The target is the putative ubiquitin-like protein 4a from Pulicidae.

Target sequence: MKILIKVLKGNDCWLEVNKDTTIKQIKTEAMSRLNISGPQQTLLLAGRPLIDENSVEFYDSIQEGTKLLLVIKKQEILNLNDELVKYLKKFYSDDTAQQLAKSFMIEFKRKTALLSLDDIERLASSDIL

Starting minibinder sequence: MSEEEEEELEELMEKIFEALKEVFKSEDIAIVLLPLIYEFAENEEEIDKFERILKESGILSEEEVEKIMKIIRKYAKKLRKVLQ

Here is the predicted structure of the unmutated complex.
């Protein structure tokens, strides 16, 4: 059966699931297809949180065309940004620290995705210094 | 801290900055990572906290986090020797 996974201010995706599919598996597949990540995510059905260990069959309301809302805990993303700003304020003005943290969050993901893990490991093993 | 030690610190920080720019092809990343590494050299306990926060943020895979943290720990250790 096909269900719709909606993300606030993001793309939606359709997933093929069966009665044995767990809520955890749905979350993992949705995150992968939408190319999003986050430390905590919750699926909601009509505002009710679904439990990771339960299967689709456990929830009577899950059927063809059912819409689930995927919520990623925004606080965890803000915690990294807040932590970066905390350190950067020791060296830069408050405005500059906030701008640098914002730019870093975007560029670090992009640029690290362009590097191979072998390139990163070579730098870590390098005796350049 | 003597003038000689300050000069050695400045030279090391410049070398780390240039290395970070070359790896990430981004001055914006290097500008942020350098002061973080300096802070971790002074406060070793902050390294583990940052690693946990980075893992929980989900912007990188756990393997990517592990590799990046190796770099951060290596350079923090080098700075710590000069700061002592």
């Amino acid at each position: 059966m096909k269900i719709l996974i909606k993300v606030l201010k993001g793309n939606d995706c359709w997933l093929e699931v069966n009665k044995d599919t767990t809520i955890k598996q749905i979350k993992t597949e949705a995150m992968s297809r939408l190319n999003i990540s986050g430390p905590q995510q919750t699926l909601l059905l009509a505002g009710r949180p679904l439990i990771d260990e339960n299967s689709v069959e456990f929830y009577d309301s899950i059927q063809e065309g059912t819409k689930l809302l995927l919520v990623i805990k925004k606080q965890e993303i803000l915690n990294l940004n807040d932590e970066l700003v905390k350190y950067l304020k020791k060296f830069y003005s408050d405005d500059t620290a906030q701008q640098l943290a914002k730019s870093f969050m975007i560029e670090f993901k992009r640029k690290t995705a362009l590097l191979s893990l072998d390139d990163i490991e070579r730098l870590a093993s390098s005796d350049i210094l | 801290m003597s003038e000689e030690e300050e000069e050695e610190l400045e030279e090391l920080m410049e070398k780390i900055f240039e290395a970070l720019k070359e790896v990430f092809k981004s001055e914006d990343i290097a500008i942020v990572l350098l002061p973080l590494i300096y802070e971790f050299a002074e406060n070793e306990e902050e390294i583990d906290k940052f690693e946990r926060i980075l893992k929980e943020s989900g912007i990188l895979s756990e393997e990517e986090v592990e590799k990046i943290m190796k770099i951060i720990r290596k350079y923090a250790k080098k700075l710590r020797k000069v700061l002592q």

All structures and outcomes here were computed from models of the binding interface, not measured.

## Step 1: V23I and E56A

With V23I and E56A in the binder, predicted affinity was maintained. Ile23, in helix 1, met the target's Leu123 just as valine had, so the extra methylene found no new partner. Position 56, in helix 3, made no lasting contact as either glutamate or alanine. The starting sequence remained the working design.

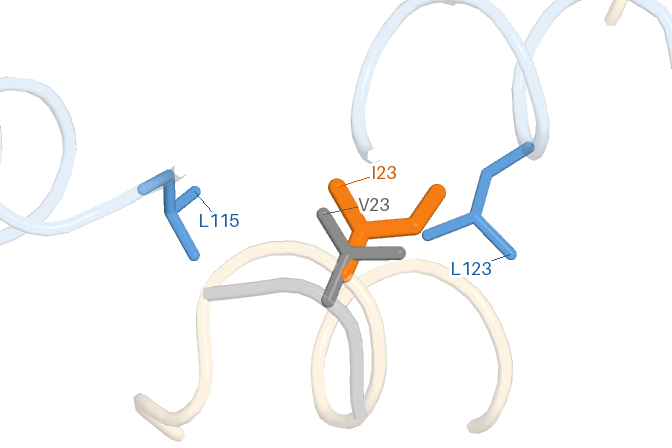
V23I beside the target's Leu115 and Leu123, with the old side chain in gray, the new one in orange and target residues in blue. Throughout, dashed lines are the polar contacts of just the one model drawn; some don't hold up in repeat predictions, and the text doesn't count them.

## Step 2: E64H and Y75F

Introduced into helix 4, E64H and Y75F improved predicted affinity. Glu64 had only rested against the target's Leu117, whereas histidine also reached Ile120 and hydrogen-bonded to the Leu115 backbone. Phe75 kept the tyrosine's contact with the target's Leu129 and added Ile128. Shedding a charge and a hydroxyl plausibly suited these hydrophobic neighbors, though either mutation could have driven the gain. Both entered the working design.

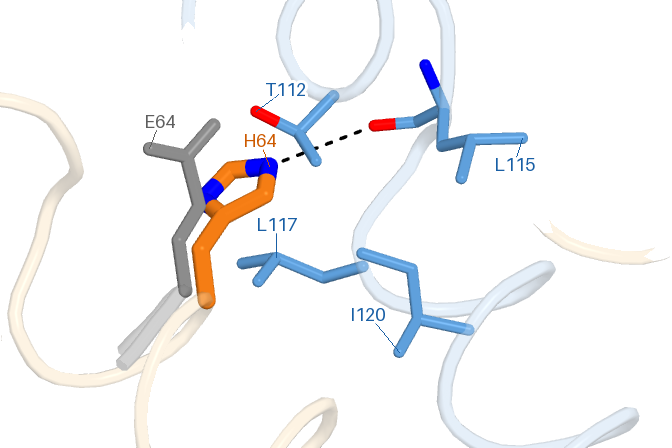
E64H with the target's Thr112, Leu115, Leu117 and Ile120.

## Step 3: I29E and K78M

After I29E and K78M, the binder showed a loss in predicted affinity, and no reliable bound arrangement emerged. Ile29, in helix 2, had nestled among the target's Phe104, Glu107, Phe108 and Lys111, while Lys78 had touched its terminal Leu129. A carboxylate beside two aromatic rings and another glutamate was the likelier problem, but the new contacts could not be read. Neither mutation was kept.

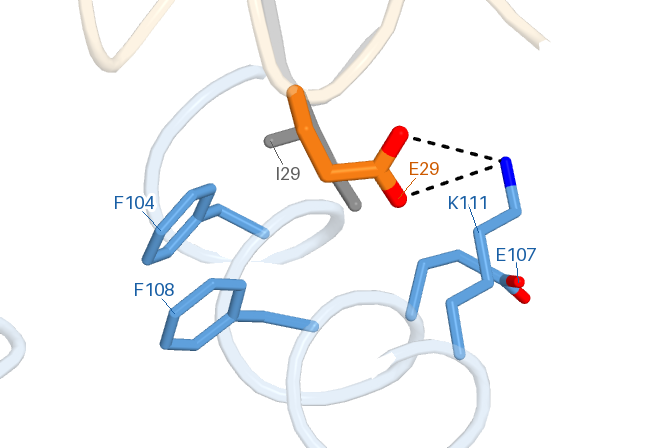
I29E with the target's Phe104, Glu107, Phe108 and Lys111.

## Step 4: E56K and H64E

E56K and H64E were expected to lower affinity for the target. Glu56 had grazed the target's Glu76, but lysine formed no stable contact there despite its opposite charge. Restoring glutamate at 64 gave up the target's Leu117, Ile120 and Leu115 backbone in exchange for Thr112. This suggested that the histidine mattered, although the pair did not isolate it. The working design kept Glu56 and His64.

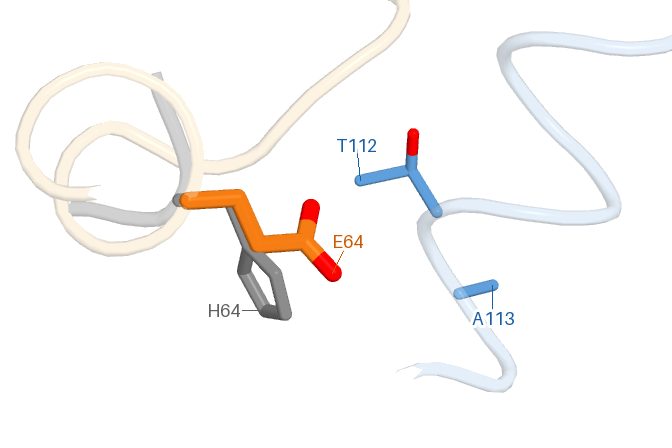
H64E near the target's Thr112 and Ala113, with the old binder laid onto the new pose.

## Step 5: P35L and I53V

The P35L and I53V variant was predicted to bind far more tightly than the working design. In helix 2, Leu35 extended proline's contact with the target's Phe91 to Tyr92. Leucine offers aromatic rings more hydrophobic surface and restores a helical backbone NH, and both may have helped. In helix 3, Val53 retained the target's Leu80 and Glu83 and picked up Leu78. The binder's Asp28 also gained a hydrogen bond to the target's Ser103. The credit could not be divided, and both mutations were carried forward.

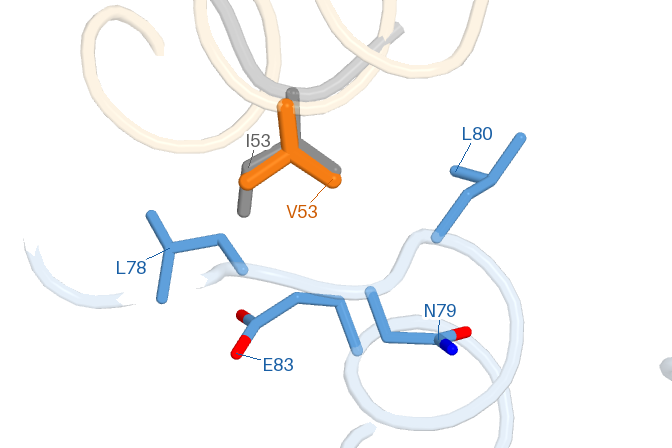
I53V with the target's Leu78, Asn79, Leu80 and Glu83.

## Step 6: I71L and F75M

For I71L with F75M, predicted affinity came out essentially flat. Leu71 lay against the target's Leu123 and Ala124, as isoleucine had. Phe75, which now sat on the target's Leu123 and Ile128, gave way to a methionine touching Leu129. This end of helix 4 seemed to tolerate different hydrophobic shapes. The working design was unchanged.

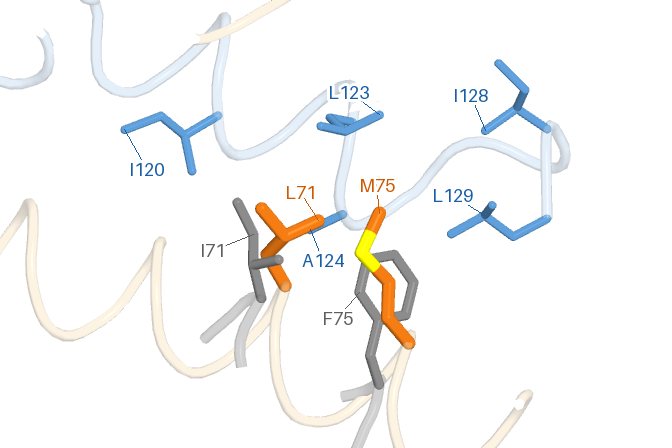
I71L and F75M with the target's Ile120, Leu123, Ala124, Ile128 and Leu129.

## Step 7: E46S and V53F

With E46S and V53F in helix 3, predicted affinity worsened. Glu46, although close to the target's acidic Glu83, had made a salt bridge to Lys86 and a hydrogen bond to Tyr87. The short serine only brushed Tyr87. Phe53 met the same target residues as valine, so its bulk brought no new partners. The lost polar bonds offered the simplest explanation, though a poorly fitting ring remained possible. Both mutations were dropped.

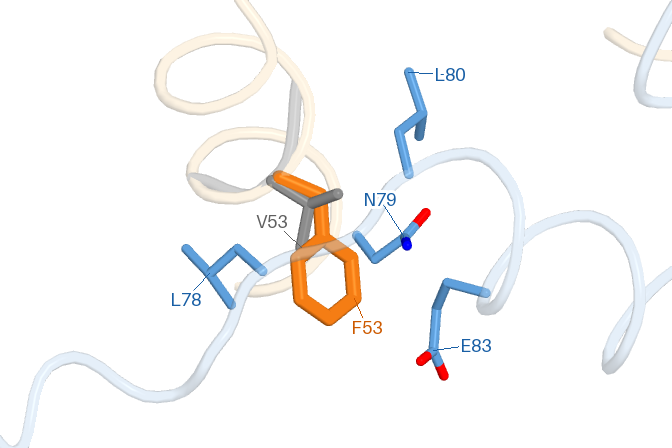
V53F with the target's Leu78, Asn79, Leu80 and Glu83.

## Step 8: K67R and I71L

Introduced together, K67R and I71L left predicted affinity about where it was. Arg67, in helix 4, reproduced what lysine did, lying along the target's Ile120 and Glu121 and forming a salt bridge with the latter. Leu71 again covered the target's Leu123 and Ala124. Either long, basic side chain appeared to serve at 67, and the working design stayed as it was.

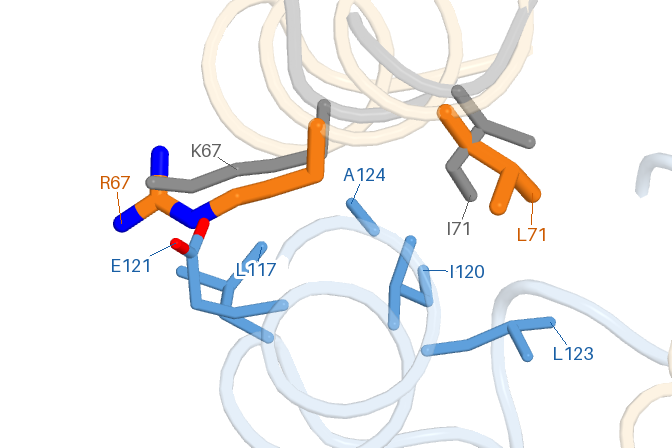
K67R and I71L with the target's Leu117, Ile120, Glu121, Leu123 and Ala124.

## Step 9: F40V and K67Y

After F40V and K67Y, predicted affinity fell below that of the working design. Val40, in helix 2, still touched the target's Tyr87, but without an aromatic face to offer it. Tyr67 added the target's Leu117 to its neighbors but could not form the salt bridge to Glu121, and the binder's Lys70 lost its own bridge to that residue. Given the tolerance for arginine, the missing charge was a plausible cause, as was the smaller residue at 40. Neither was retained.

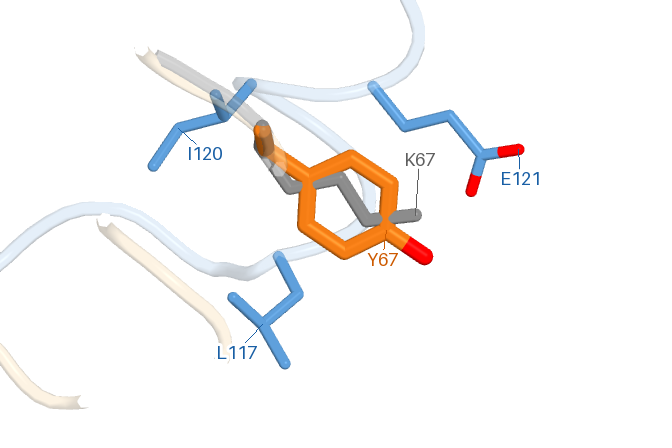
K67Y with the target's Leu117, Ile120 and Glu121.

## Step 10: L33W and L60Q

L33W and L60Q were expected to lower affinity sharply. Trp33, in helix 2, met the target's Phe104 and Phe108 as leucine had. Gln60, in the loop before helix 4, kept the target's Phe108 and Thr112 and added a hydrogen bond to the Lys109 backbone. These contacts alone did not explain so large a loss. The indole may have crowded the site, or the polar amide may have been costly to bury against Phe108. Both leucines stayed.

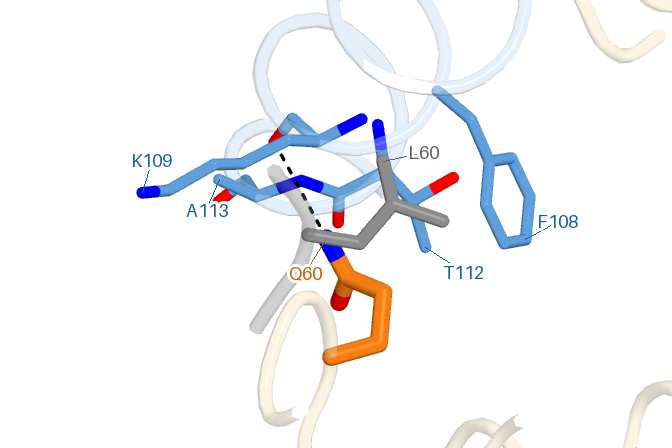
L60Q with the target's Phe108, Lys109, Thr112 and Ala113.

## Step 11: L12K and V53L

The L12K and V53L variant was predicted to bind more tightly than the working design. In helix 1, Leu12 had scarcely reached the target's Leu129, whereas the longer lysine settled against it. Leu53 added the target's Asn79 to Leu78, Leu80 and Glu83. Leucine's reach and preference for helices may have helped, but size alone was no guide, since the Phe53 variant had fared worse. The contributions were not separated, and both mutations joined the working design.

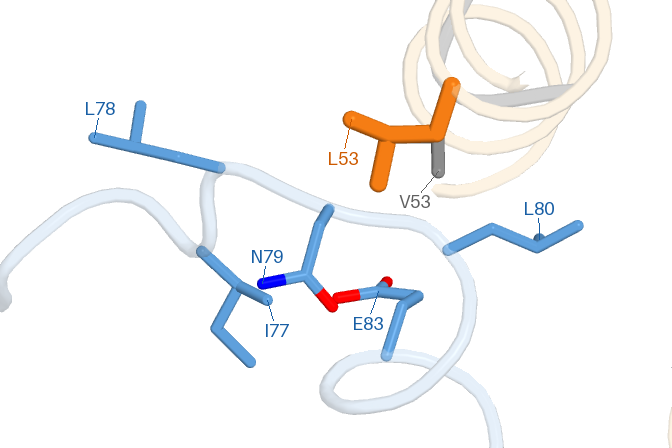
V53L with the target's Ile77, Leu78, Asn79, Leu80 and Glu83.

## Step 12: A19Q and I29V

For A19Q with I29V, predicted affinity went down. In helix 1, Ala19 had skimmed the target's Leu123 and Ile128, and glutamine merely added a glancing contact with Ser126. Val29 held the target's Phe104, Glu107 and Phe108 but no longer reached Lys111. Either a polar group beside hydrophobic residues or the shorter side chain at 29 could have been responsible. The pair was discarded.

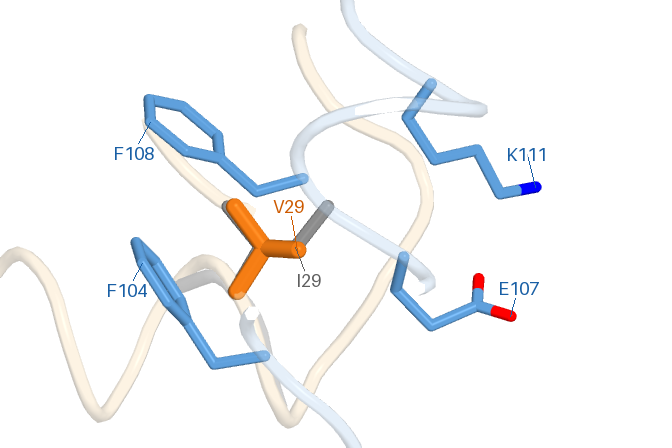
I29V with the target's Phe104, Glu107, Phe108 and Lys111.

## Step 13: F50Y and E63F

With F50Y and E63F, predicted affinity was maintained. Tyr50, in helix 3, kept phenylalanine's contact with the target's Leu80, and also touched Glu83 and hydrogen-bonded to its backbone. Phe63, in helix 4, met only the target's Leu117, as glutamate had. Losses elsewhere, including the contact between the binder's Leu35 and the target's Tyr92, may have offset the new bond. The working design was unchanged.

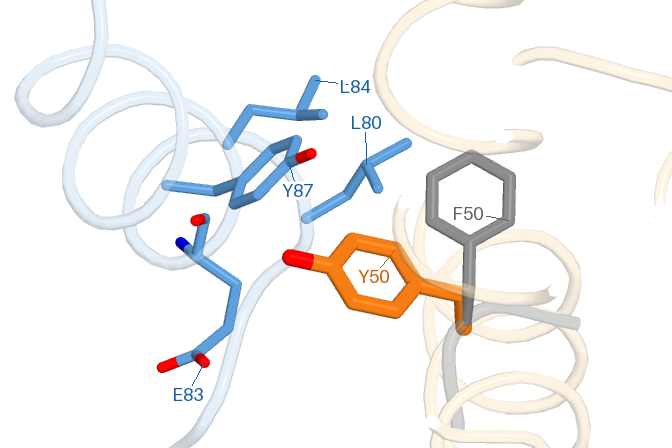
F50Y with the target's Leu80, Glu83, Leu84 and Tyr87.

## Step 14: F40L and R52K

Introduced into the binder, F40L and R52K compromised predicted affinity. Leu40 made only marginal contact with the target's Tyr87, where phenylalanine had sat firmly. In helix 3, Arg52 had formed a salt bridge with the target's Glu76, which the slightly shorter lysine did not sustain despite having the same charge. Each conservative-looking mutation thus gave something up, and neither was kept.

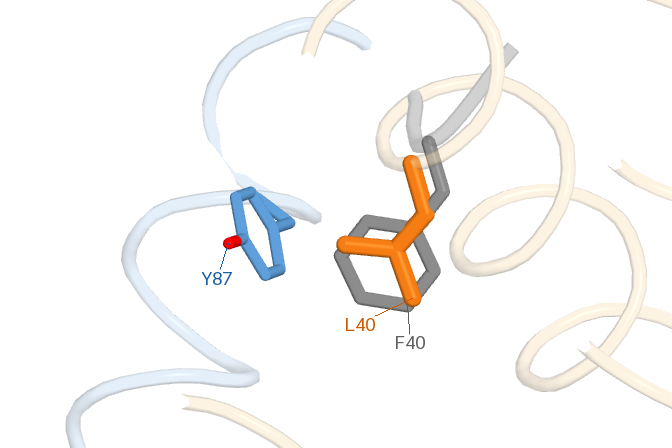
F40L beside the target's Tyr87.

## Step 15: I29V and I71L

After I29V and I71L, the binder was predicted to be on a par with the working design. Val29 again lost the target's Lys111 while holding Phe104, Glu107 and Phe108, and Leu71 preserved its contacts with Leu123 and Ala124. Since valine was tolerated here, A19Q became the likelier source of the loss in step 12. The working design retained both isoleucines.

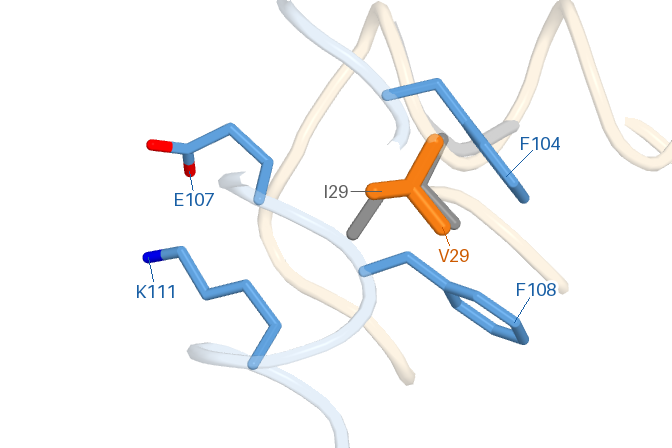
I29V against the target's Phe104, Glu107, Phe108 and Lys111.

## Step 16: V32F and I59E

V32F and I59E were expected to reduce affinity greatly. Val32, in helix 2, had fitted among the target's Leu88, Leu100 and Phe104, and phenylalanine traded Leu100 for Leu84. The binder's Asp28 and Ile31 lost Leu100 too, and Asp28 lost its hydrogen bond to Ser103, suggesting that the ring had displaced this part of the helix. In the loop, Ile59 had lain against the target's Met105 and Lys109. Glutamate turned the latter contact into a salt bridge but put a charge beside the methionine. Both mutations were set aside.

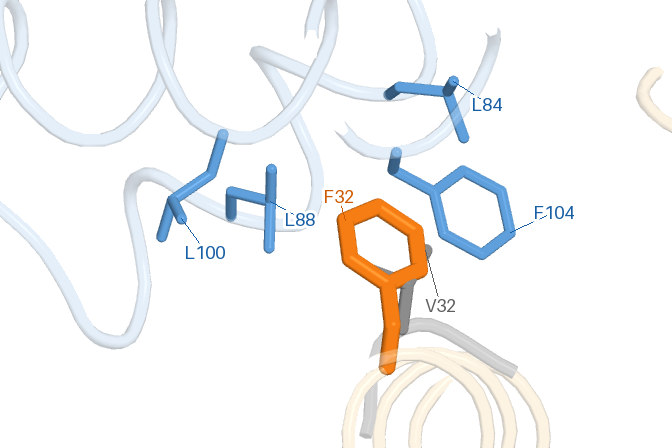
V32F with the target's Leu84, Leu88, Leu100 and Phe104.

## Step 17: I29V and I59L

The I29V and I59L variant was predicted to bind about as tightly as the working design. Val29 behaved as before, keeping the target's two phenylalanines and Glu107 but not Lys111. Leu59 retained the target's Met105 and Lys109 and added Phe108, with no evident benefit. Either aliphatic residue seemed acceptable in this loop, and the working design stood.

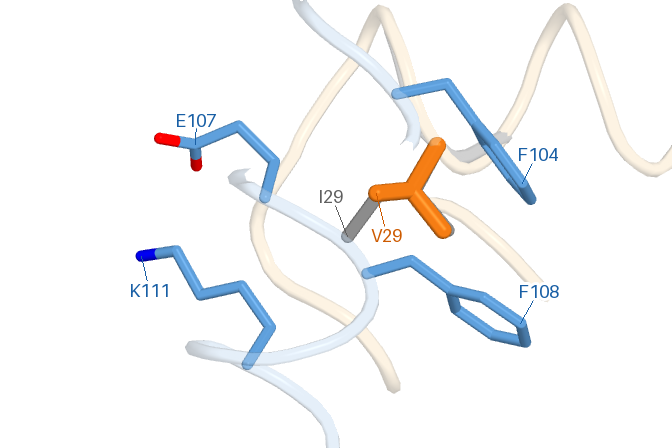
I29V among the target's Phe104, Glu107, Phe108 and Lys111.

## Step 18: F40L and S57M

For F40L with S57M, predicted affinity dropped steeply. Leu40 again hardly met the target's Tyr87. In helix 3, Ser57 had touched only the target's Leu80, while methionine also reached Met105, Phe108 and Lys109. However, the binder's Leu33 lost the target's Phe108, and Leu36 lost Leu84. The drop exceeded that of the other F40L variant, so the methionine may have wedged into an already full space. Neither mutation was kept.

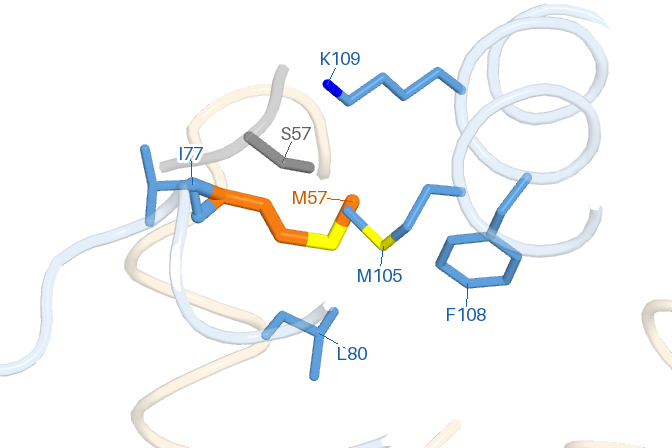
S57M with the target's Ile77, Leu80, Met105, Phe108 and Lys109.

## The resulting design

The best design was the one from step 11, carrying L12K, P35L, I53L, E64H and Y75F relative to the start. It was predicted to bind far better than the starting binder, with a confidently modelled interface.

Final sequence: MSEEEEEELEEKMEKIFEALKEVFKSEDIAIVLLLLIYEFAENEEEIDKFERLLKESGILSEEHVEKIMKIIRKFAKKLRKVLQ

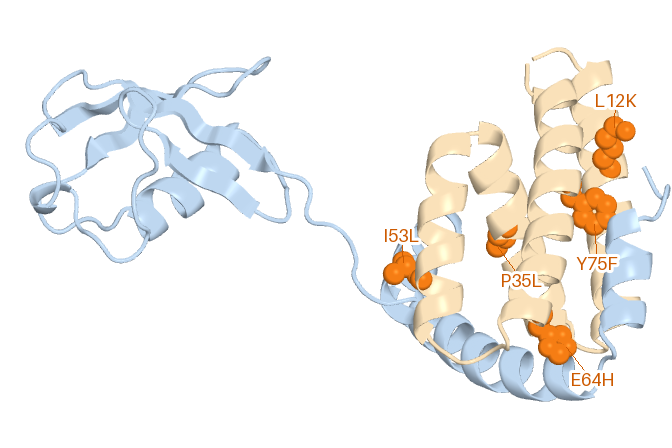
The whole final complex, with the target in pale blue, the binder in pale orange and side chains that differ from the start as orange spheres.

## What the target wants

The predictions favored a close hydrophobic fit around the target's Phe104 and Phe108, supplied by the binder's Ile29, Val32, Leu33 and Leu60, with an aliphatic residue at 59 and a small one at 57. They also favored Leu35 against the target's Phe91 and Tyr92, Phe40 against Tyr87, and Leu53 against Leu78 and Leu80. In helix 4, they favored His64 beside the target's Leu115, Leu117 and Ile120, with hydrophobic residues at 71 and 75 covering its C-terminal stretch, where Lys12 also rested.

Among charged positions, the favored designs paired the binder's Glu46 with the target's Lys86, Arg52 with Glu76, and lysine or arginine at 67 with Glu121.

The models disfavored variants with bulky residues at binder positions 32, 33 or 57, polar or charged ones at 19, 29, 59 or 60, or a smaller side chain at 40. Because mutations came in pairs, these single-position preferences remain inferences. New hydrogen bonds, salt bridges and extra contacts appeared even in the poorest variants, so the predictions favored fitting the hydrophobic surface over simply adding interactions.